# Mutating a minibinder against a NUDIX domain-containing protein

The surface covered by the binder was mainly a long, hydrophobic helix near the target's N-terminus, with arginines at its end and on neighboring loops. The target was a NUDIX domain-containing protein from a Solirubrobacterales bacterium, and the binder was a helical minibinder of 94 residues. All structures and binding effects described here were computed, and none was measured.

Target sequence: MTLAIEARRIGYRVAYVLLAIYWLIRRPRLHGVKCVLTDKEDRVLLVRHTYGPRGWDLPGGGIKRGEEPLTTARREIEEELGLTIDDWVSLGKVMTSVYRRHDTLHCFQAEVDNPQITPDLGEIAGTGWFPQRDLPHNLGRLVRLVLARLDPSLG

Starting binder: SEEEENEARLTMLLAMLSELGVPPDALREARTLTRRVLAKGDDATDEDVAQLMADLVTLSAPPLGPGGVRFFLRKMNAQNPEIAAQIAERLRAR

Co-folded model of the target and the binder:
């Protein structure tokens, strides 16, 4: 871990707190994506971000104005993980709130075969493949809700 | 009350900035400026918010760094491009 990466991670954490102050003031309604990447061994890819809530979460991000949700899914997965994925299945939408920010999350699933993950170390603190039925304990609160759209027994 | 909840959340967020290296003088100013905008409630304009966020970026500058500023502006632009543009304009003037 280089000093430059550590400084960038600290900067991202500060930036996230400033965003939370903005959310406290404006209480925006926003759109994002969550991506369920699965492999042939029935595992799901989870990430930990260097900023925001601590815990294993699904990769994804915010939808830019004018951007289609599927385009966002492709872009975020390429930016965060270095993967180019063309075939996606929609899992519908999930509604949530974080620090008075109100999100509609467009959920997608894609199956990948032995991918080479190249995480953006500024934003991604860790990645891992977990069996869908043996998920880690420190889990982001939306993960089970989103996975239930793939398989209700996973919720 | 909503005022008590806003104050509690602001205190928590400022404590997180403190842990990340924002100095006490900057935190006192950030609290004062943020309270002023919060007091306006729904009357806070985009200009009020952009001014506040630019001030908070400036007050957080040492631990925020250039990469943090770019990251912040990218996330703001995704959420509200008009306010993001106003923040960027104010930052360039400094």
């Amino acid at each position: 871990m280089t000093l430059a990466i550590e400084a960038r991670r600290i900067g991202y954490r500060v930036a996230y707190v400033l965003l939370a102050i903005y959310w406290l003031i404006r209480r925006p309604r926003l759109h994002g994506v969550k991506c369920v990447l699965t492999d042939k061994e029935d595992r799901v890819l989870l990430v930990r971000h260097t900023y925001g809530p601590r815990g294993w979460d699904l990769p994804g991000g915010g939808i830019k104005r004018g951007e289609e949700p599927l385009t966002t899914a492709r872009r975020e997965i390429e930016e965060e993980l270095g993967l180019t994925i063309d075939d996606w299945v929609s899992l519908g939408k999930v509604m949530t709130s974080v620090y008075r920010r109100h999100d509609t999350l467009h959920c997608f699933q894609a199956e990948v075969d032995n991918p080479q993950i190249t995480p953006d170390l500024g934003e991604i603190a860790g990645t891992g493949w977990f069996p869908q039925r043996d998920l880690p304990h420190n889990l982001g609160r939306l993960v089970r809700l989103v996975l239930a759209r793939l398989d209700p027994s996973l919720g | 009350s909503e005022e008590e909840e806003n104050e509690a959340r602001l205190t928590m967020l400022l404590a997180m900035l403190s842990e990340l290296g924002v100095p006490p003088d900057a935190l006192r100013e950030a609290r004062t400026l943020t309270r002023r905008v919060l007091a306006k409630g729904d009357d806070a304009t985009d200009e009020d918010v952009a001014q506040l966020m630019a001030d908070l970026v400036t007050l957080s500058a040492p631990p925020l760094g250039p990469g943090g500023v770019r990251f912040f502006l990218r996330k703001m632009n995704a959420q509200n491009p008009e306010i993001a543009a106003q923040i960027a304009e104010r930052l360039r003037a400094r």

Each mutant was made from, and compared with, the best binder so far, called the reference. The starting binder was the first reference.

## 1. Binder positions 13 and 79

Mutating leucine 13 to tyrosine and glutamine 79 to glutamate gave a poorer predicted binder. Tyr13 kept leucine's contacts with target Val17, Ala20 and Ile21 and also reached Leu24, while Glu79 preserved the hydrogen bond to target Trp23. A bulky ring or a new charge beside hydrophobic surface may have been costly, but the pair could not be separated.

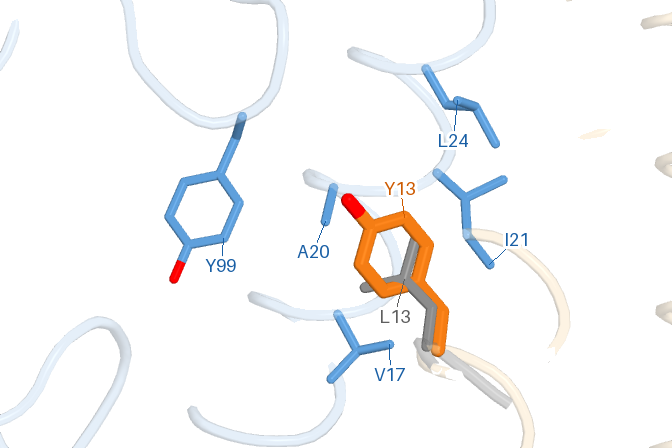
Leucine 13 (gray) to tyrosine (orange), with target Val17, Ala20, Ile21, Leu24 and Tyr99 (blue). These views use one predicted model apiece and draw its polar contacts as dashes; the text follows the consensus of the predictions, so the two can differ.

## 2. Binder positions 2 and 57

Glutamate 2 to tryptophan, together with valine 57 to tryptophan, was predicted to be deleterious. Trp2 lay against target Arg100 but could not replace glutamate's salt bridges to Arg27 and Arg100. Where valine had grazed target Leu18, Trp57 covered Val14, Ala15 and Leu18, and the neighboring binder loop lost some contacts. Lost charge pairing or crowding could have been responsible.

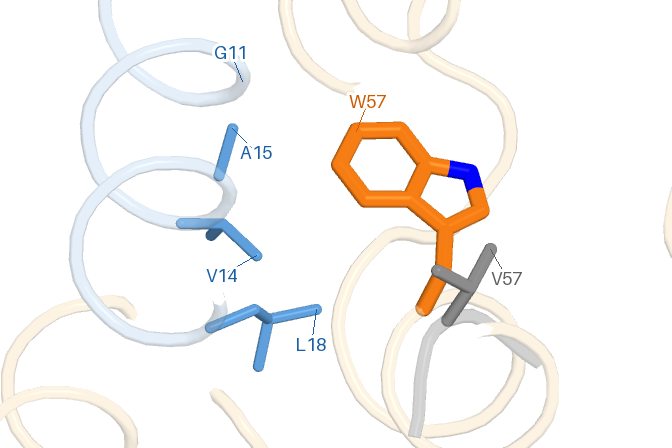
Valine 57 to tryptophan, with target Gly11, Val14, Ala15 and Leu18.

## 3. Binder position 5

Glutamate 5 to aspartate was predicted to be neutral. The shorter acid in helix 1 lost its salt bridge to target Arg100, while binder Asp42 formed one with target Arg27. Either the original bridge mattered little or the new one compensated.

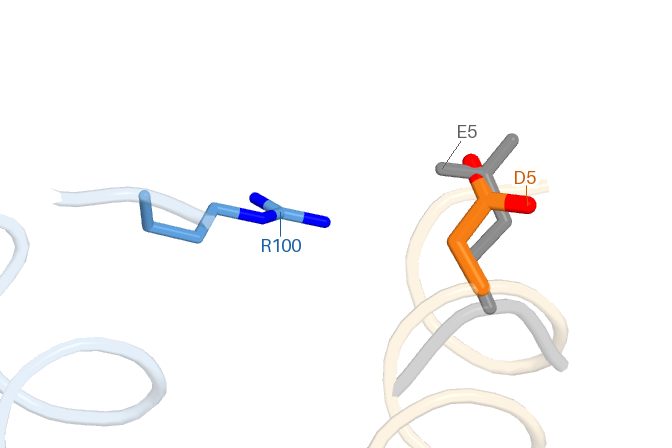
Glutamate 5 to aspartate, with target Arg100.

## 4. Binder positions 38 and 64

Predicted binding was about unchanged by leucine 38 to methionine with leucine 64 to glycine. Met38 held on to target Leu24 but released Ile25. In a binder loop, Gly64 gave up leucine's packing against target Val14 and Ala15, suggesting that this side chain was dispensable.

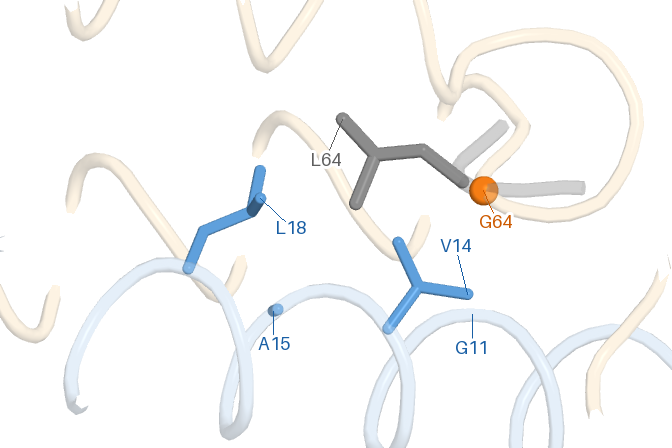
Leucine 64 to glycine, with target Gly11, Val14, Ala15 and Leu18.

## 5. Binder position 38

Leucine 38 to phenylalanine had a neutral predicted effect. From helix 2, the ring met target Leu24 and Ile25 just as leucine had. This patch seemed to accept hydrophobic side chains of several shapes.

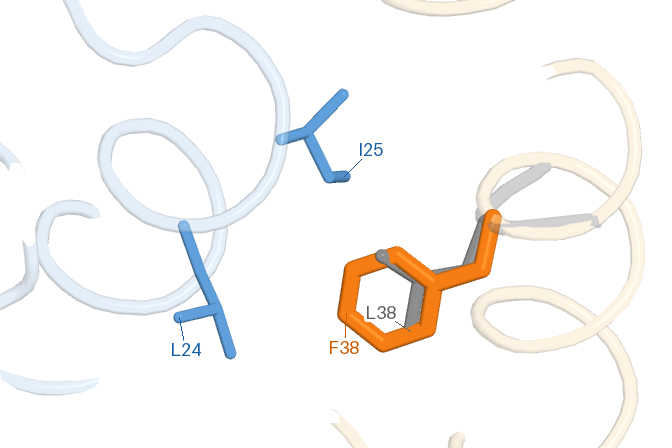
Leucine 38 to phenylalanine, with target Leu24 and Ile25.

## 6. Binder position 46

Aspartate 46 to phenylalanine made a poorer predicted binder. Asp46, in helix 3, had formed a salt bridge with target Arg26, whereas the ring found no lasting partner. The backbone hydrogen bonds from binder Ala44 and Thr45 to Arg26 also vanished, so the acid probably held the arginine in place for a small polar network.

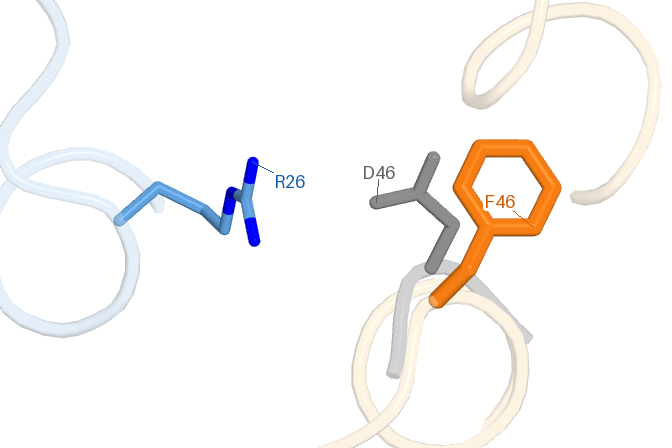
Aspartate 46 to phenylalanine, with target Arg26.

## 7. Binder position 60

Serine 60 to leucine was predicted to be neutral. Leucine settled against target Val14 and Leu18, which serine had only brushed from helix 3, but binder Leu17 lost touch with Leu18. One hydrophobic contact may simply have displaced another.

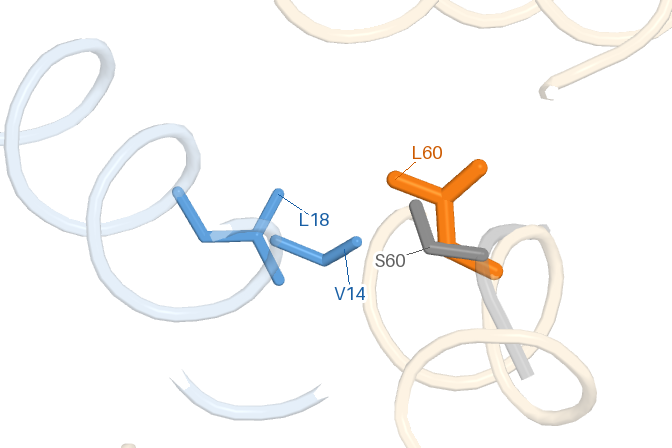
Serine 60 to leucine, with target Val14 and Leu18.

## 8. Binder positions 10 and 17

Changing leucine 10 to methionine and leucine 17 to methionine left predicted binding much the same. Position 10 stayed at the fringe of target Leu24. Met17 lost target Val14 but retained Val17 and Leu18, apparently enough for a similarly hydrophobic side chain.

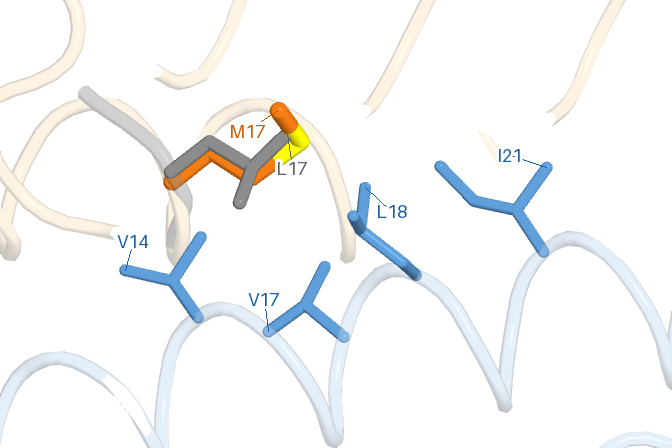
Leucine 17 to methionine, with target Val14, Val17, Leu18 and Ile21.

## 9. Binder positions 20 and 71

The mutant combining leucine 20 to isoleucine and phenylalanine 71 to glutamate was a poorer predicted binder. Ile20 preserved the contacts with target Arg13 and Val14. Phe71, in helix 4, had nestled among target Tyr12, Ala15, Tyr51 and Glu123, but glutamate reached only Tyr12. Trading a ring for an acid near Glu123 was the likelier cause, though this pair could not establish it.

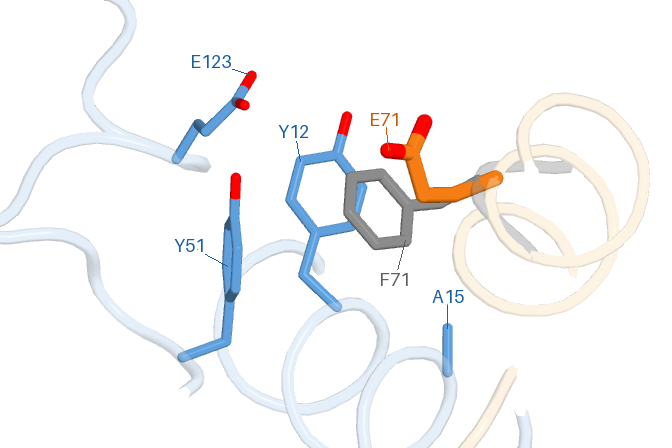
Phenylalanine 71 to glutamate, with target Tyr12, Ala15, Tyr51 and Glu123.

## 10. Binder position 13

Leucine 13 to asparagine was predicted to be beneficial, and this mutant became the reference. Asn13 still touched target Val17 and Ile21 but no longer Ala20. Further along helix 1, binder Glu2, Glu5 and Asn6 gained packing against target Arg27, Arg100 and Leu24, respectively. A smaller side chain may have let the helix settle differently, since Asn13's own contacts did not explain the gain.

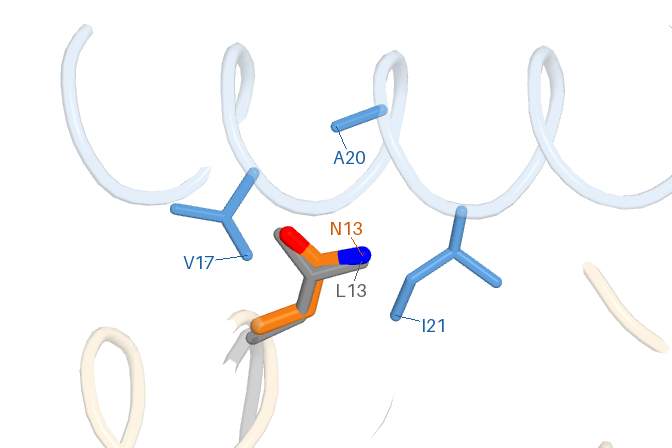
Leucine 13 to asparagine, with target Val17, Ala20 and Ile21.

## 11. Binder position 60

With serine 60 to threonine, the predicted effect was neutral. The added methyl group brought firmer contact with target Val14, while binder Leu17 lost target Leu18. As with leucine here, contacts seemed to be redistributed without net benefit.

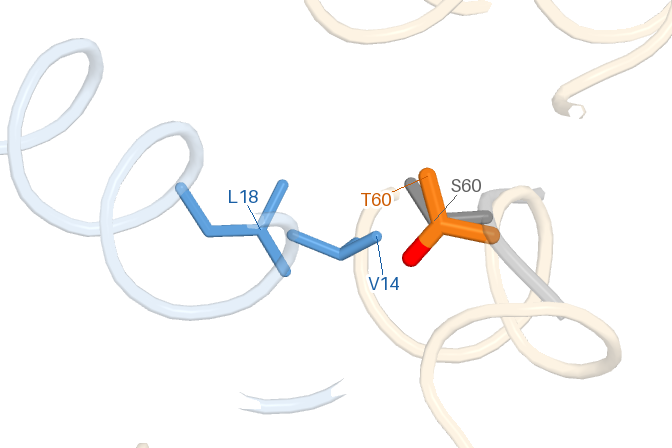
Serine 60 to threonine, with target Val14 and Leu18.

## 12. Binder positions 77 and 78

Asparagine 77 to aspartate plus alanine 78 to glutamate yielded a better predicted binder, which became the reference and retained Asn13. Position 77, in helix 4, had no persistent target contact before or after. Ala78 had skimmed target Ile63, Lys64 and Arg65, while Glu78 rested against Gly62, close to the like-charged Glu76. Binder Glu2 also regained a salt bridge to target Arg100. Extra negative charge may have suited this arginine-rich target, but the local contacts gave no clear explanation, and neither mutation could be credited alone.

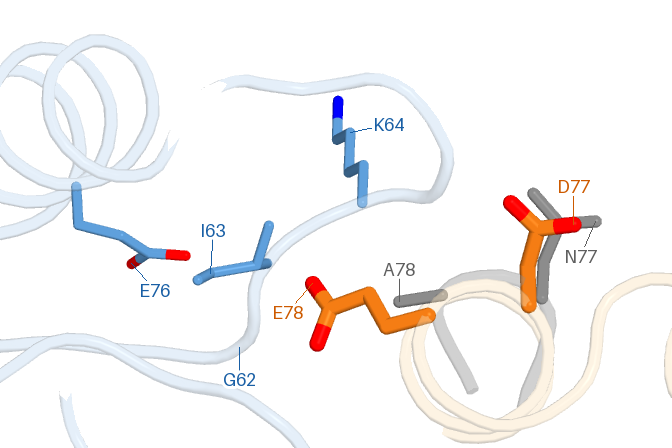
Alanine 78 to glutamate and asparagine 77 to aspartate, with target Gly62, Ile63, Lys64 and Glu76.

## 13. Binder position 57

Valine 57 to isoleucine was neutral in the prediction. Both side chains made only glancing contact with target Leu18, so the extra carbon probably buried little new surface.

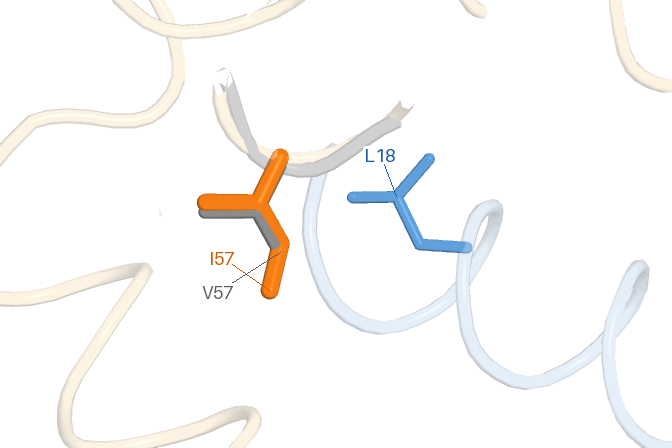
Valine 57 to isoleucine, with target Leu18.

## 14. Binder positions 56 and 81

A poorer predicted binder resulted from leucine 56 to valine with proline 81 to alanine. The shorter Val56 contacted target Leu18 instead of Ile21. Ala81 stayed against target Arg65, but salt bridges from binder Glu82 to Arg65 and from binder Glu2 to Arg100 disappeared. Reduced reach in helix 3 or lost rigidity in helix 5 could have contributed.

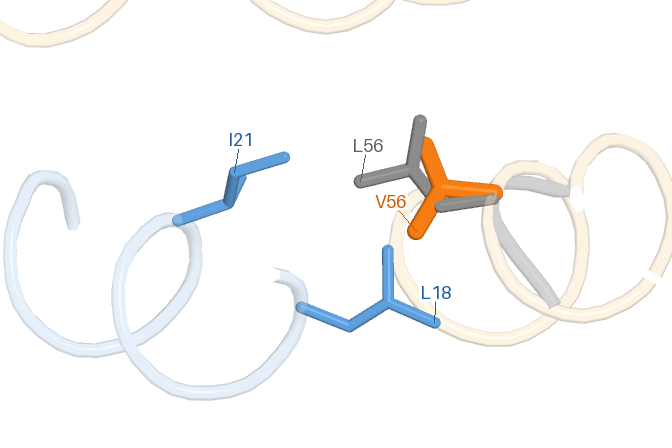
Leucine 56 to valine, with target Leu18 and Ile21.

## 15. Binder position 33

Leucine 33 to alanine was predicted to be neutral. Neither side chain engaged the target from this site in helix 2. Binder Glu2 lost its salt bridge to target Arg100, suggesting that this bridge was not essential.

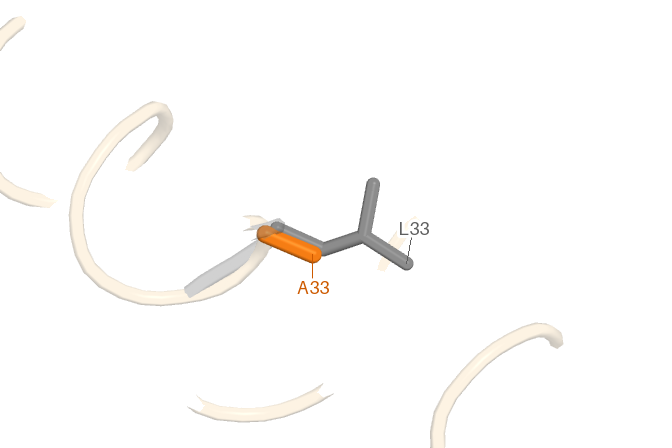
Leucine 33 to alanine, with no target residue close enough to be drawn.

## 16. Binder positions 5 and 68

Glutamate 5 to aspartate with glycine 68 to aspartate was predicted to be strongly deleterious. Asp5 kept the salt bridge to target Arg100. Gly68, in helix 4, had lain lightly against target Gly11, Tyr12 and Ala15; Asp68 pressed on Gly11, and binder Pro63 lost target Val14. Because Asp5 alone had been neutral in an earlier reference, suspicion fell on Asp68, which probably put bulk and charge where the helices approached closely.

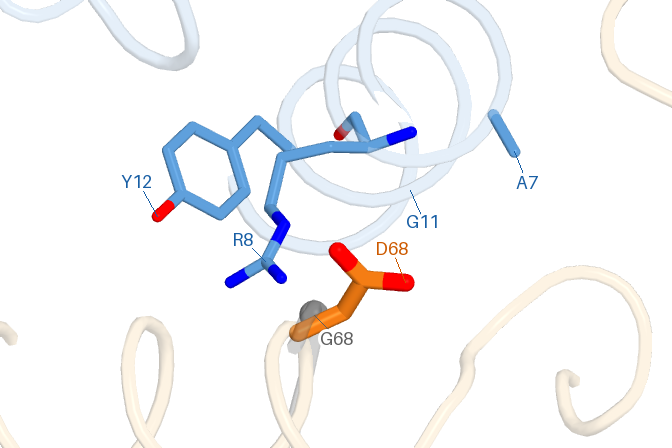
Glycine 68 to aspartate, with target Ala7, Arg8, Gly11 and Tyr12.

## 17. Binder positions 17 and 60

Leucine 17 to phenylalanine and serine 60 to lysine together had a neutral predicted effect. Phe17 exchanged target Val14 for Ile21 while keeping Val17 and Leu18. Lys60 made no sustained target contact, so its charge may have stayed clear of the hydrophobic surface.

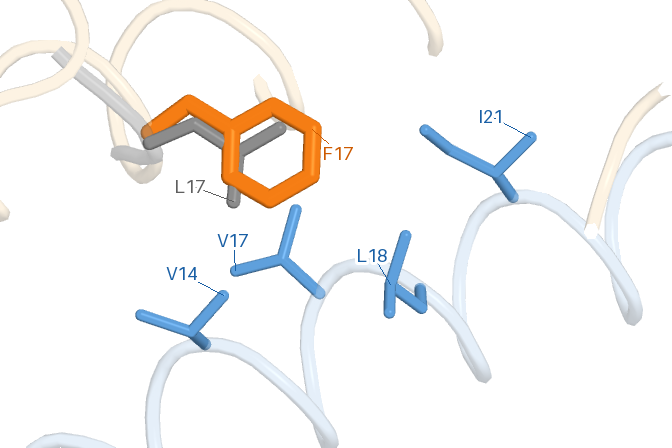
Leucine 17 to phenylalanine, with target Val14, Val17, Leu18 and Ile21.

## 18. Binder position 71

Phenylalanine 71 to valine produced a far poorer predicted binder. Valine retained target Tyr12 but lost Ala15, Tyr51 and Glu123, as glutamate had. This single mutation suggested that hydrophobicity was insufficient: the site seemed to need the ring's size and shape to link the target helix with nearby loops.

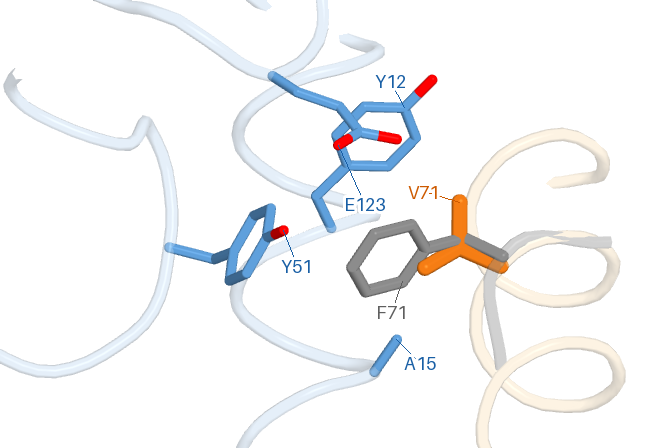
Phenylalanine 71 to valine, with target Tyr12, Ala15, Tyr51 and Glu123.

## The final binder

Mutant 12 was the best overall and a better predicted binder than the start. It carried leucine 13 to asparagine, asparagine 77 to aspartate and alanine 78 to glutamate.

Final binder: SEEEENEARLTMNLAMLSELGVPPDALREARTLTRRVLAKGDDATDEDVAQLMADLVTLSAPPLGPGGVRFFLRKMDEQNPEIAAQIAERLRAR

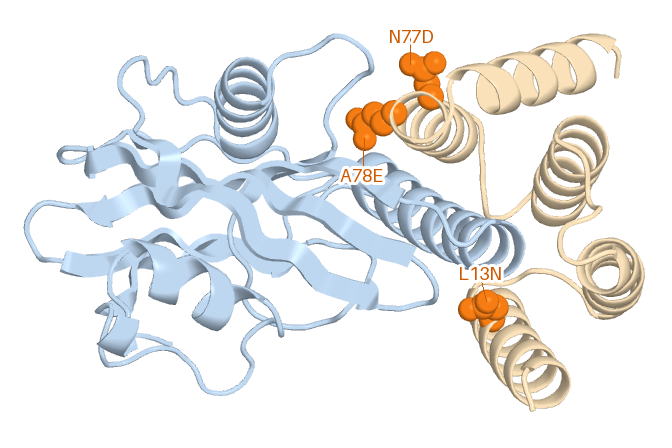
The final complex, with the target pale blue, the binder pale orange and the side chains that differ from the start as orange spheres.

## What the target wanted

The predictions favored a hydrophobic cradle for the target helix, including binder Leu17, Leu38, Met53, Leu56, Phe72 and Met76, with polar anchors around it. The clearest preferences were an aromatic ring at binder position 71 and an acid at 46, facing target Arg26. Asparagine was favored over leucine at 13, as was the acidic pair at 77 and 78. Less direct evidence supported keeping glycine at 68 and retaining Leu56 and Pro81 together.

Binder positions 17 and 38 tolerated other hydrophobic side chains, and 60 was permissive, but extra packing there brought no predicted gain. The changes to avoid were removing the ring at 71, replacing the acid at 46 with a hydrophobic group and, probably, putting a charged side chain at 68. Large aromatics at 2, 13 and 57 appeared only in poorer predicted binders, though always alongside another mutation.